The starting design was a 65-residue minibinder that lay along the strands of its target, a phi13-family phage major tail protein from Clostridium. All structures and outcomes here were computed predictions of binding, not measurements.

Target sequence: MSRELGVRKLTAFKKQSGGTYGTAIPLKNCVSLNTTNNYKEIEYYSDCTTEHSSANLQNVDVEIEMSSAMGLKLLAELTGQEYANGKMATIVGGTVPQIALAYEILLDDNTTRRRVLYSLNLRKEEQSNETESEGEVWTFTGKSLPVEINGKQYVDLWMSESEIEAIEDEAEKSSAKAEYESFFETVVLPI

Starting binder sequence: QSLLDQLELPVITNYRFDPDSGILRPAIEFVATAGDQVFERDGYSQDESQDFLREVIAILEAEEQ

A model of the two together, with the target as the first chain:
């Protein structure tokens, strides 16, 4: 079992009308990412006993801290605000974007793993003056919920470099490698 | 009511920017709750979550006997 060294390449994708995801939005000024994977145990019943087969991911609580150096344009993109000519305007009643969040996990075996969370709505938290917060860090919170893709409900998708290299069928391996290489350019779907 | 029916399994990961390495370095914690019981373990990979789950289920099943 390989140790996680850390994460990088945090990338957001806004879901567009019509159901596809838009252009990649790099989150280069990220200070912290906190995820809480919430699982619920799935029970199977037999004639005589309850048998447990798996725990299924239900949702992910996400907290992202960004340096205020991220700027108003990126803030507007993540929260659904207007941005033009150096101005961000707060819209009353605007639509909060649905976001896919992708990132890469570095492992101590010199391989990587990648994850995308499909349906996240981010809210910027208000800062408190009680702790003399400098305002250098902006905090965003949200919950990644299931989204329907081809008749099934998905919260996330994972790909692992080592699992891809282990694929025996060369055509299948080549296809998986192409998706892995494009992981931060387009949203990879579970098809 | 069975404690297994009340089982909740949050896996908490906190990645914080480390300027020396230039990446968001991990702190990983596995938590399971069933009724008033709490089970906790620190980890180094999210892959450990299934092993943790199996251990907690085994403990709860043994307690129901």
């Amino acid at each position: 079992m390989s140790r996680e060294l850390g994460v990088r390449k945090l990338t957001a994708f806004k879901k567009q009308s019509g159901g596809t995801y838009g252009t990649a939005i790099p989150l280069k000024n990220c200070v912290s990412l906190n995820t809480t994977n919430n699982y619920k145990e799935i029970e199977y019943y037999s004639d005589c006993t309850t048998e447990h087969s798996s725990a299924n991911l239900q949702n992910v609580d996400v907290e992202i801290e960004m340096s205020s150096a991220m700027g108003l344009k990126l803030l507007a993109e993540l929260t659904g605000q207007e941005y033009a000519n150096g101005k961000m305007a707060t819209i009353v009643g605007g639509t909060v974007p649905q976001i896919a969040l992708a990132y890469e996990i570095l492992l101590d075996d010199n391989t990587t793993r990648r994850r995308v969370l499909y349906s996240l709505n981010l809210r910027k938290e208000e800062q408190s003056n009680e702790t003399e917060s400098e305002g250098e860090v902006w905090t965003f919170t949200g919950k990644s919920l299931p989204v329907e893709i081809n008749g099934k409900q998905y919260v996330d998708l994972w790909m692992s470099e080592s699992e891809i290299e282990a694929i025996e069928d060369e055509a299948e391996k080549s296809s998986a490698k192409a998706e892995y290489e494009s992981f931060f350019e387009t949203v990879v779907l579970p098809i | 009511q069975s404690l297994l029916d009340q089982l909740e399994l949050p896996v908490i990961t906190n990645y914080r920017f480390d300027p020396d390495s230039g990446i968001l370095r991990p702190a990983i914690e596995f938590v399971a709750t069933a009724g008033d019981q709490v089970f906790e373990r620190d980890g180094y990979s999210q892959d450990e979550s299934q092993d943790f789950l199996r251990e907690v289920i085994a403990i709860l099943e043994a307690e129901e006997q």

The binder's first strand paired with the target through backbone hydrogen bonds, from binder L9, V11, T13, Y15 and F17 to target Y39, N37, T35, L33 and V31, respectively. Its second strand, carrying I23 and L24, lay against the target's N-terminal strand. Binder Y44 and the start of the following helix covered the target's first few residues, while binder L53 and I57, further along that helix, reached target A55 and H52.

## Variant 1: Y15M and L24Y

Together, Y15M and L24Y ranked far worse than the starting design. Binder Y15 had hydrogen-bonded to target E4 and rested against target V7 and L33, while binder L24 had nestled among target V7, L10 and C30. The variant could not be placed reliably. Methionine lacks the tyrosine hydroxyl, and a ring at position 24 may have been too bulky, so either mutation could have been responsible.

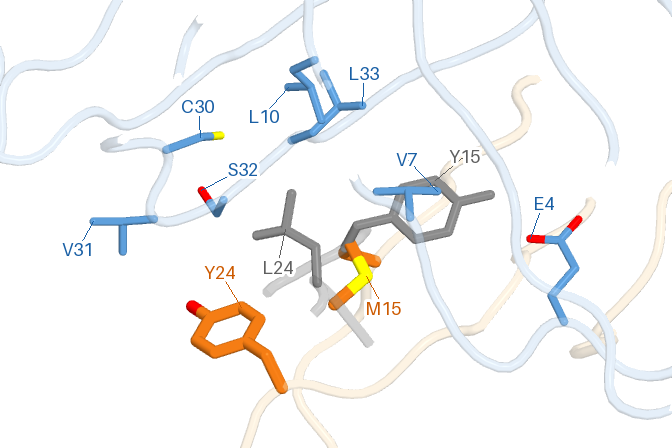
L24Y and Y15M laid onto the earlier pose, with old side chains gray, new ones orange and target residues, including E4, V7, L10 and L33, blue. Only one of the repeated predictions is pictured each time, with dashes for its possible hydrogen bonds; the description keeps to bonds found in a majority of the models.

## Variant 2: L24V and S45N

The pair L24V and S45N ranked worse than the start, which remained the working design. Its binding geometry was uncertain. Valine may have been too short to fill the leucine's space beside target V7, L10 and C30, although the loop mutation could also have disturbed the contact between binder S45 and target M1.

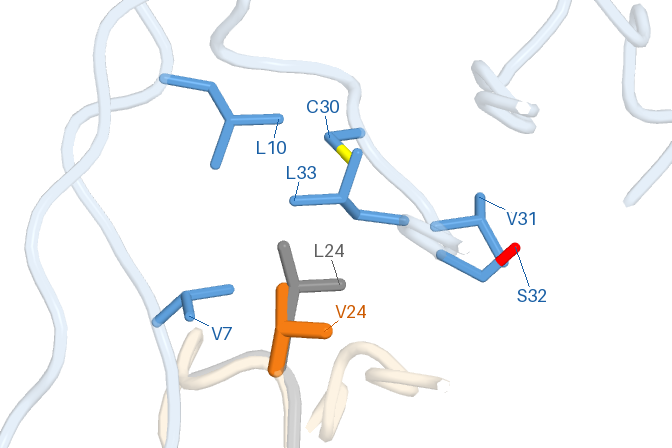
L24V beside target V7, L10 and C30.

## Variant 3: Y44L

On its own, Y44L ranked far worse. In the binder's loop, Y44 had spread across target M1, S2 and R3 and made a backbone hydrogen bond with target E4. No dependable pose emerged with leucine. Since leucine can make the same backbone bond, the broad aromatic side chain was probably what helped hold the target's N-terminus.

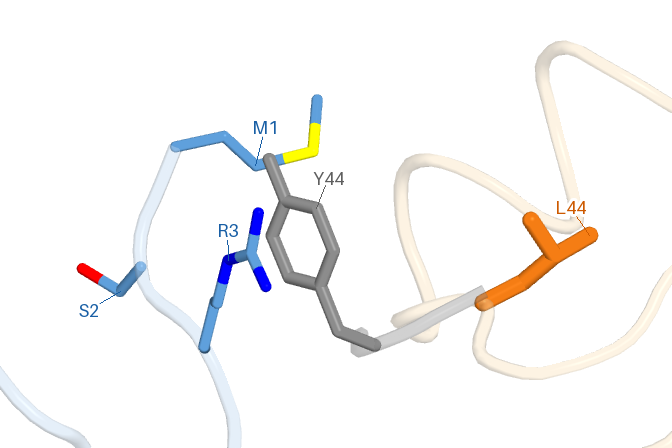
Y44L next to target M1, S2 and R3.

## Variant 4: I23T and L24W

Combining I23T with L24W gave a variant that ranked far worse. On the second strand, binder I23 had leaned on target R8 and L106, and threonine offers less nonpolar surface for that role. Tryptophan may also have crowded the site by target V7. With no reliable placement, neither explanation could be checked.

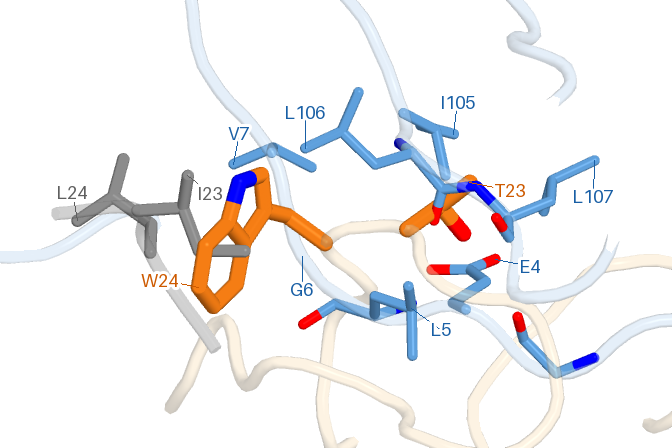
L24W and I23T laid onto the earlier pose, near target L5, G6, V7 and L106.

## Variant 5: L24I and E48L

The variant carrying L24I and E48L ranked far worse. Isoleucine matches leucine in size but branches closer to the backbone, which may have fitted poorly against target V7, L10 and C30. The helix residue E48, which had touched target M1, lost its charge at the same time. The modelled complex was too uncertain to separate these effects.

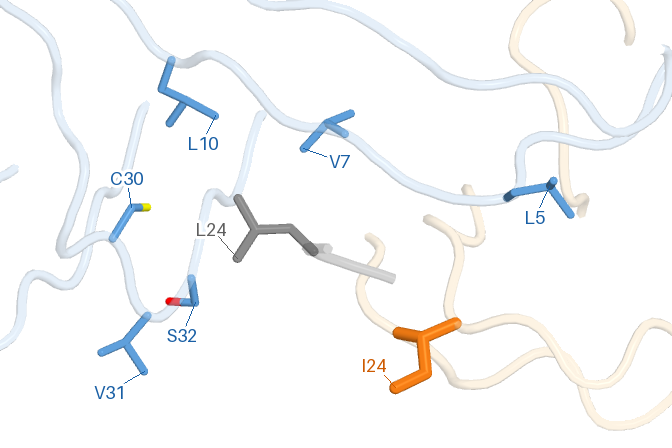
L24I laid onto the earlier pose, among target V7, L10 and C30.

## Variant 6: L9D

The single mutation L9D ranked far worse. Binder L9 had held one end of the strand pairing, with its backbone bonded to target Y39 and its side chain against that residue. The variant found no convincing position. Aspartate is short, charged and a poor strand former, so it plausibly undermined both the nonpolar contact and the pairing.

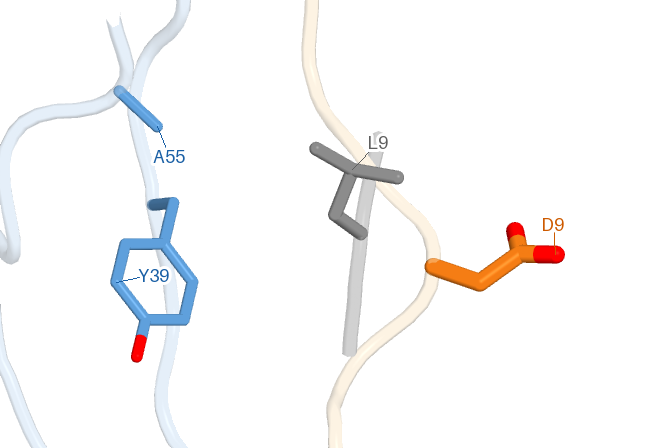
L9D with target Y39 and A55.

## Variant 7: F17L and L24F

With F17L and L24F, the design ranked far worse. Binder F17 had covered target V31 at the other end of the paired strand, close to where binder L24 met target C30. Exchanging the side chains preserved overall hydrophobicity yet left the pose unresolved, suggesting that this patch depended on shape as well as nonpolar character.

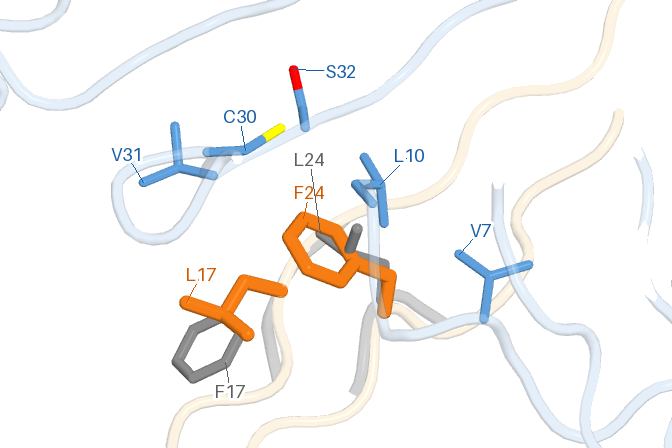
L24F and F17L around target V7, L10, C30 and V31.

## Variant 8: V11T and I57K

V11T paired with I57K ranked worse. Binder V11 had lain against target Y39, and the helix residue I57 against target H52. Both mutations put polar groups where hydrocarbon had met a ring, which may have been the cost, though the new contacts could not be established.

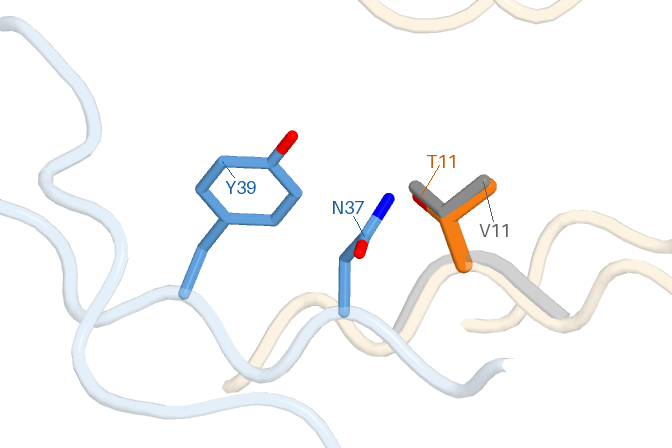
V11T alongside target N37 and Y39.

## Variant 9: Y15M and E48N

Y15M, this time with E48N, ranked far worse. No trustworthy complex resulted. Methionine could not reproduce the tyrosine's hydrogen bond to target E4 or its flat face against target V7 and L33. A second poor result with Y15M cast suspicion on it, but the change at binder E48, beside target M1, may have contributed.

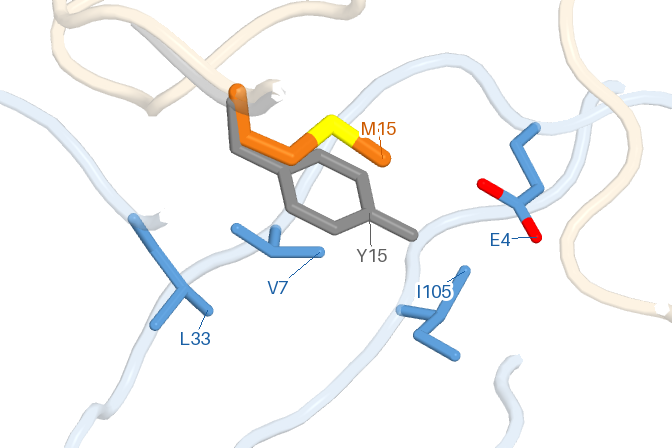
Y15M among target E4, V7, L33 and I105.

## Variant 10: L53I and E61Q

L53I and E61Q together ranked better, and this variant became the working design. In the helix, binder I53 kept the leucine's contact with target A55 and also reached target Y39. Binder E61 had only grazed target H52, and Q61 made no lasting contact. Added nonpolar contact with the tyrosine ring was a plausible source of the gain, although removing a negative charge could also have helped.

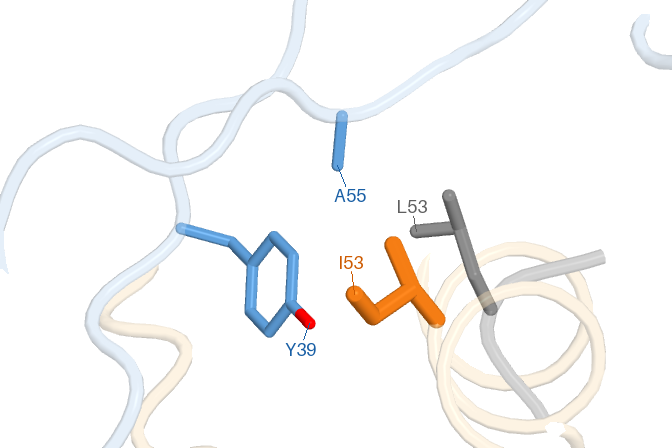
L53I facing target Y39 and A55.

## Variant 11: E48V and Q50F

Adding E48V and Q50F produced a variant that ranked far worse than the new working design. In that design's helix, E48 had touched target M1 and Q50 had hydrogen-bonded to the backbone of target A55. The variant's placement was unreliable. Phenylalanine cannot supply that bond and valine is a weak helix former, so both mutations were plausible liabilities.

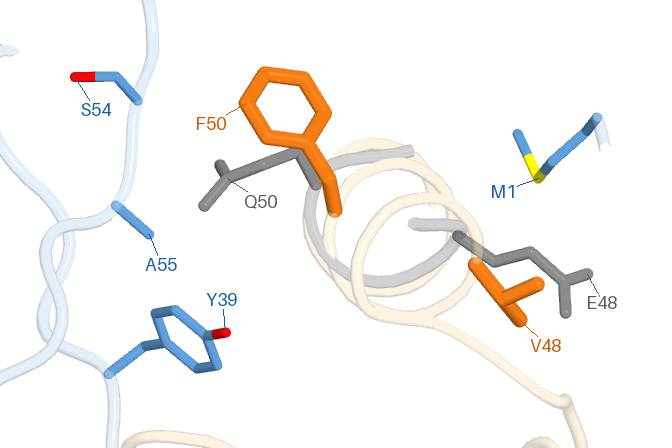
Q50F and E48V laid onto the earlier pose, with target M1, Y39, S54 and A55.

## Variant 12: I12L and T13R

The neighboring mutations I12L and T13R ranked far worse. Binder I12 had rested on target T36, while binder T13 had bonded to target T35 through both backbone and side chain. No clear binding mode remained. A long, charged arginine probably could not mimic threonine's short hydroxyl in the middle of the pairing, though I12L was not tested separately.

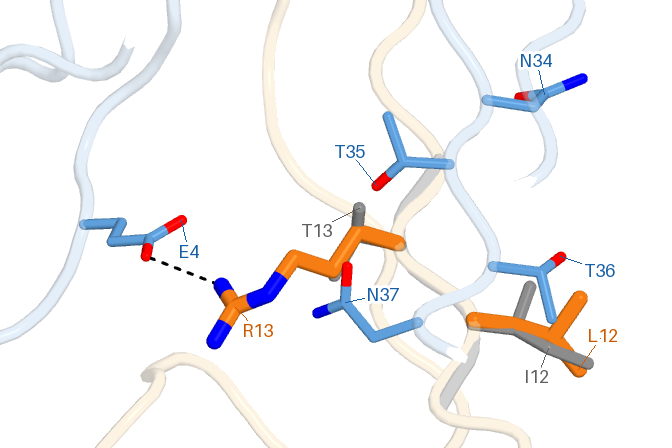
T13R and I12L near target N34, T35, T36 and N37.

## Variant 13: N14K and Q46T

With N14K and Q46T, the variant ranked better, and both were carried forward. Binder N14 had scarcely reached target L33 and N34, whereas the longer lysine lay against target N34. At the start of the binder's helix, T46 gave up the glutamine's contacts with target N37 and W158, kept the backbone hydrogen bond to target E4 and added a side-chain bond to it. Either change might have explained the gain.

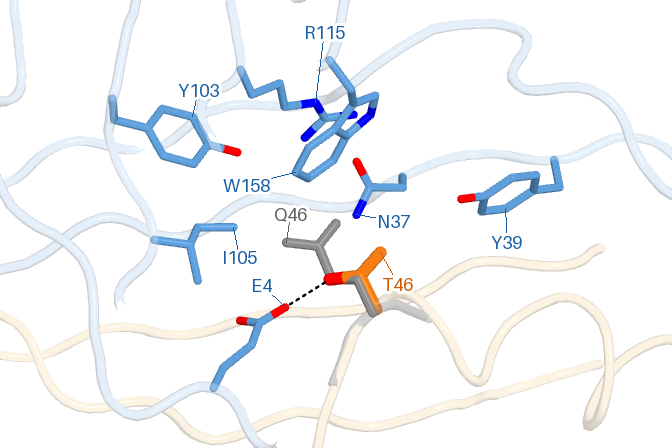
Q46T with target residues including E4, N37 and W158.

## Variant 14: V11L and Y15K

V11L with Y15K ranked far worse than the updated working design. Lysine put a charge where the binder's ring had met nonpolar target V7 and L33, and any attraction to target E4 was apparently not enough. Leucine at position 11 may also have fitted less well against target Y39. The pose was too doubtful to show which mattered.

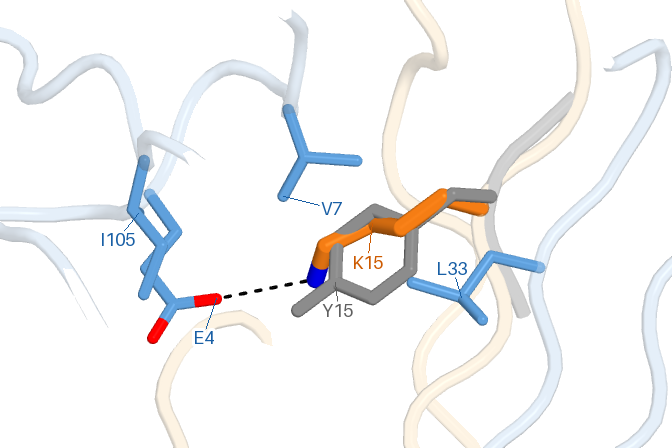
Y15K near target E4, V7, L33 and I105.

## Variant 15: K14R and S49N

The combination of K14R and S49N ranked far worse. Binder R14 still lay against target N34, but the helix residue N49 lost the contact that serine had made with target Y39. The binder shifted: its L9 and V11 also came away from target Y39, and L9 lost its backbone bond there. A new salt bridge from binder D47 to target R3 did not compensate. The losses around the tyrosine pointed toward S49N, without isolating it.

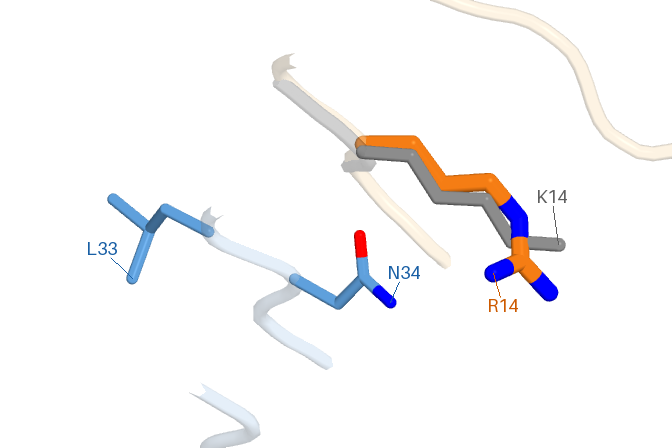
K14R beside target L33 and N34.

## Variant 16: V38T and S49L

Made together, V38T and S49L ranked far worse. Binder V38, in the third strand, had no persistent target contact, whereas binder S49 had sat against target Y39. The variant could not be positioned with confidence. Leucine, like asparagine before it, may have been too large at position 49, although V38T could have affected the binder's own fold.

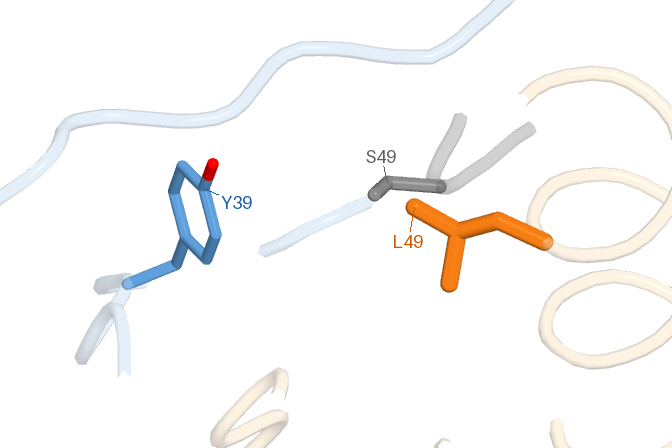
S49L next to target Y39.

## Variant 17: I23K

I23K alone ranked far worse. The binder's isoleucine had contacted target G6, R8 and L106, but lysine touched only target L5, and binder T13 lost a side-chain hydrogen bond to target T35. The site seemed to need a nonpolar side chain, in keeping with the earlier I23T variant, and a positive charge near target R8 may have added repulsion.

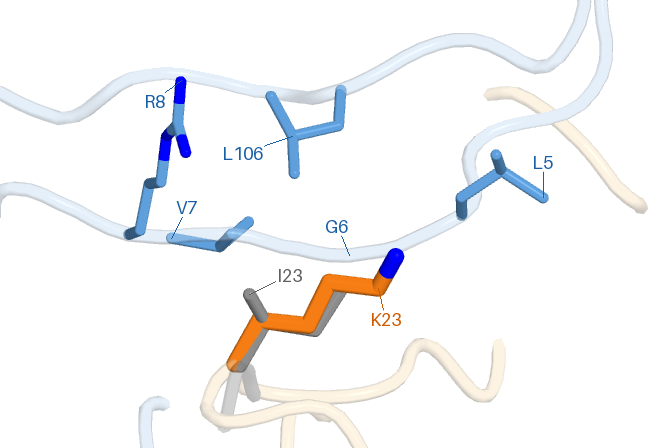
I23K among target L5, G6, V7, R8 and L106.

## Variant 18: P10Q

The mutation P10Q ranked better and was kept. Proline, in the binder's first strand, had only brushed target T36, N37 and N38, while glutamine lay against target T36 and hydrogen-bonded to target N38. Nearby, binder L7 met target I42 and binder E8 formed a salt bridge with target K40. Removing proline may have let this end of the strand settle more closely. That apparently outweighed losses in the helix, where binder S49 and I53 left target Y39 and binder Q50 lost its bond to target A55.

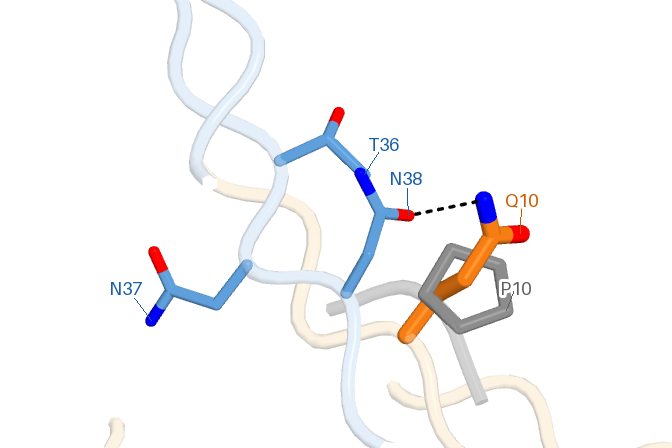
P10Q opposite target T36, N37 and N38.

## The final design

Variant 18 was the best design overall. It carried P10Q, N14K, Q46T, L53I and E61Q, ranked far better than the start and had a confidently predicted interface.

Final binder sequence: QSLLDQLELQVITKYRFDPDSGILRPAIEFVATAGDQVFERDGYSTDESQDFIREVIAILQAEEQ

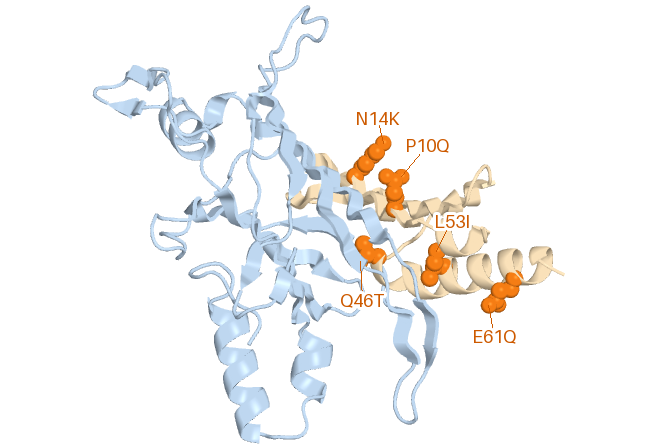
The whole final complex, with the target pale blue, the binder pale orange and side chains that differ from the start as orange spheres.

## What the predictions favored

The predictions favored a binder strand paired along target V31 to Y39, with nonpolar L9 and V11 against target Y39, a small hydroxyl at T13 and aromatic rings at Y15 and F17. Between those binder positions, longer polar side chains suited the target's polar surface: Q10 by target N38, K14 by target N34 and R16 by target E65. Among the improvements, only glutamine in place of proline was isolated.

Around the target's N-terminal segment, the favored binder kept nonpolar I23, leucine at 24 and aromatic Y44, with T46 against target E4 and acidic D47 and E48 beside target M1. Further along the helix, it had a small serine at 49 and isoleucines at 53 and 57.

The clearest things to avoid were aspartate at binder position 9, lysine at 23 and leucine at 44, each of which ranked far worse alone. Every variant that altered binder V11, Y15, L24, E48 or S49 also ranked worse, but always alongside a second mutation, so the predictions supported keeping those residues with less certainty about what each contributed.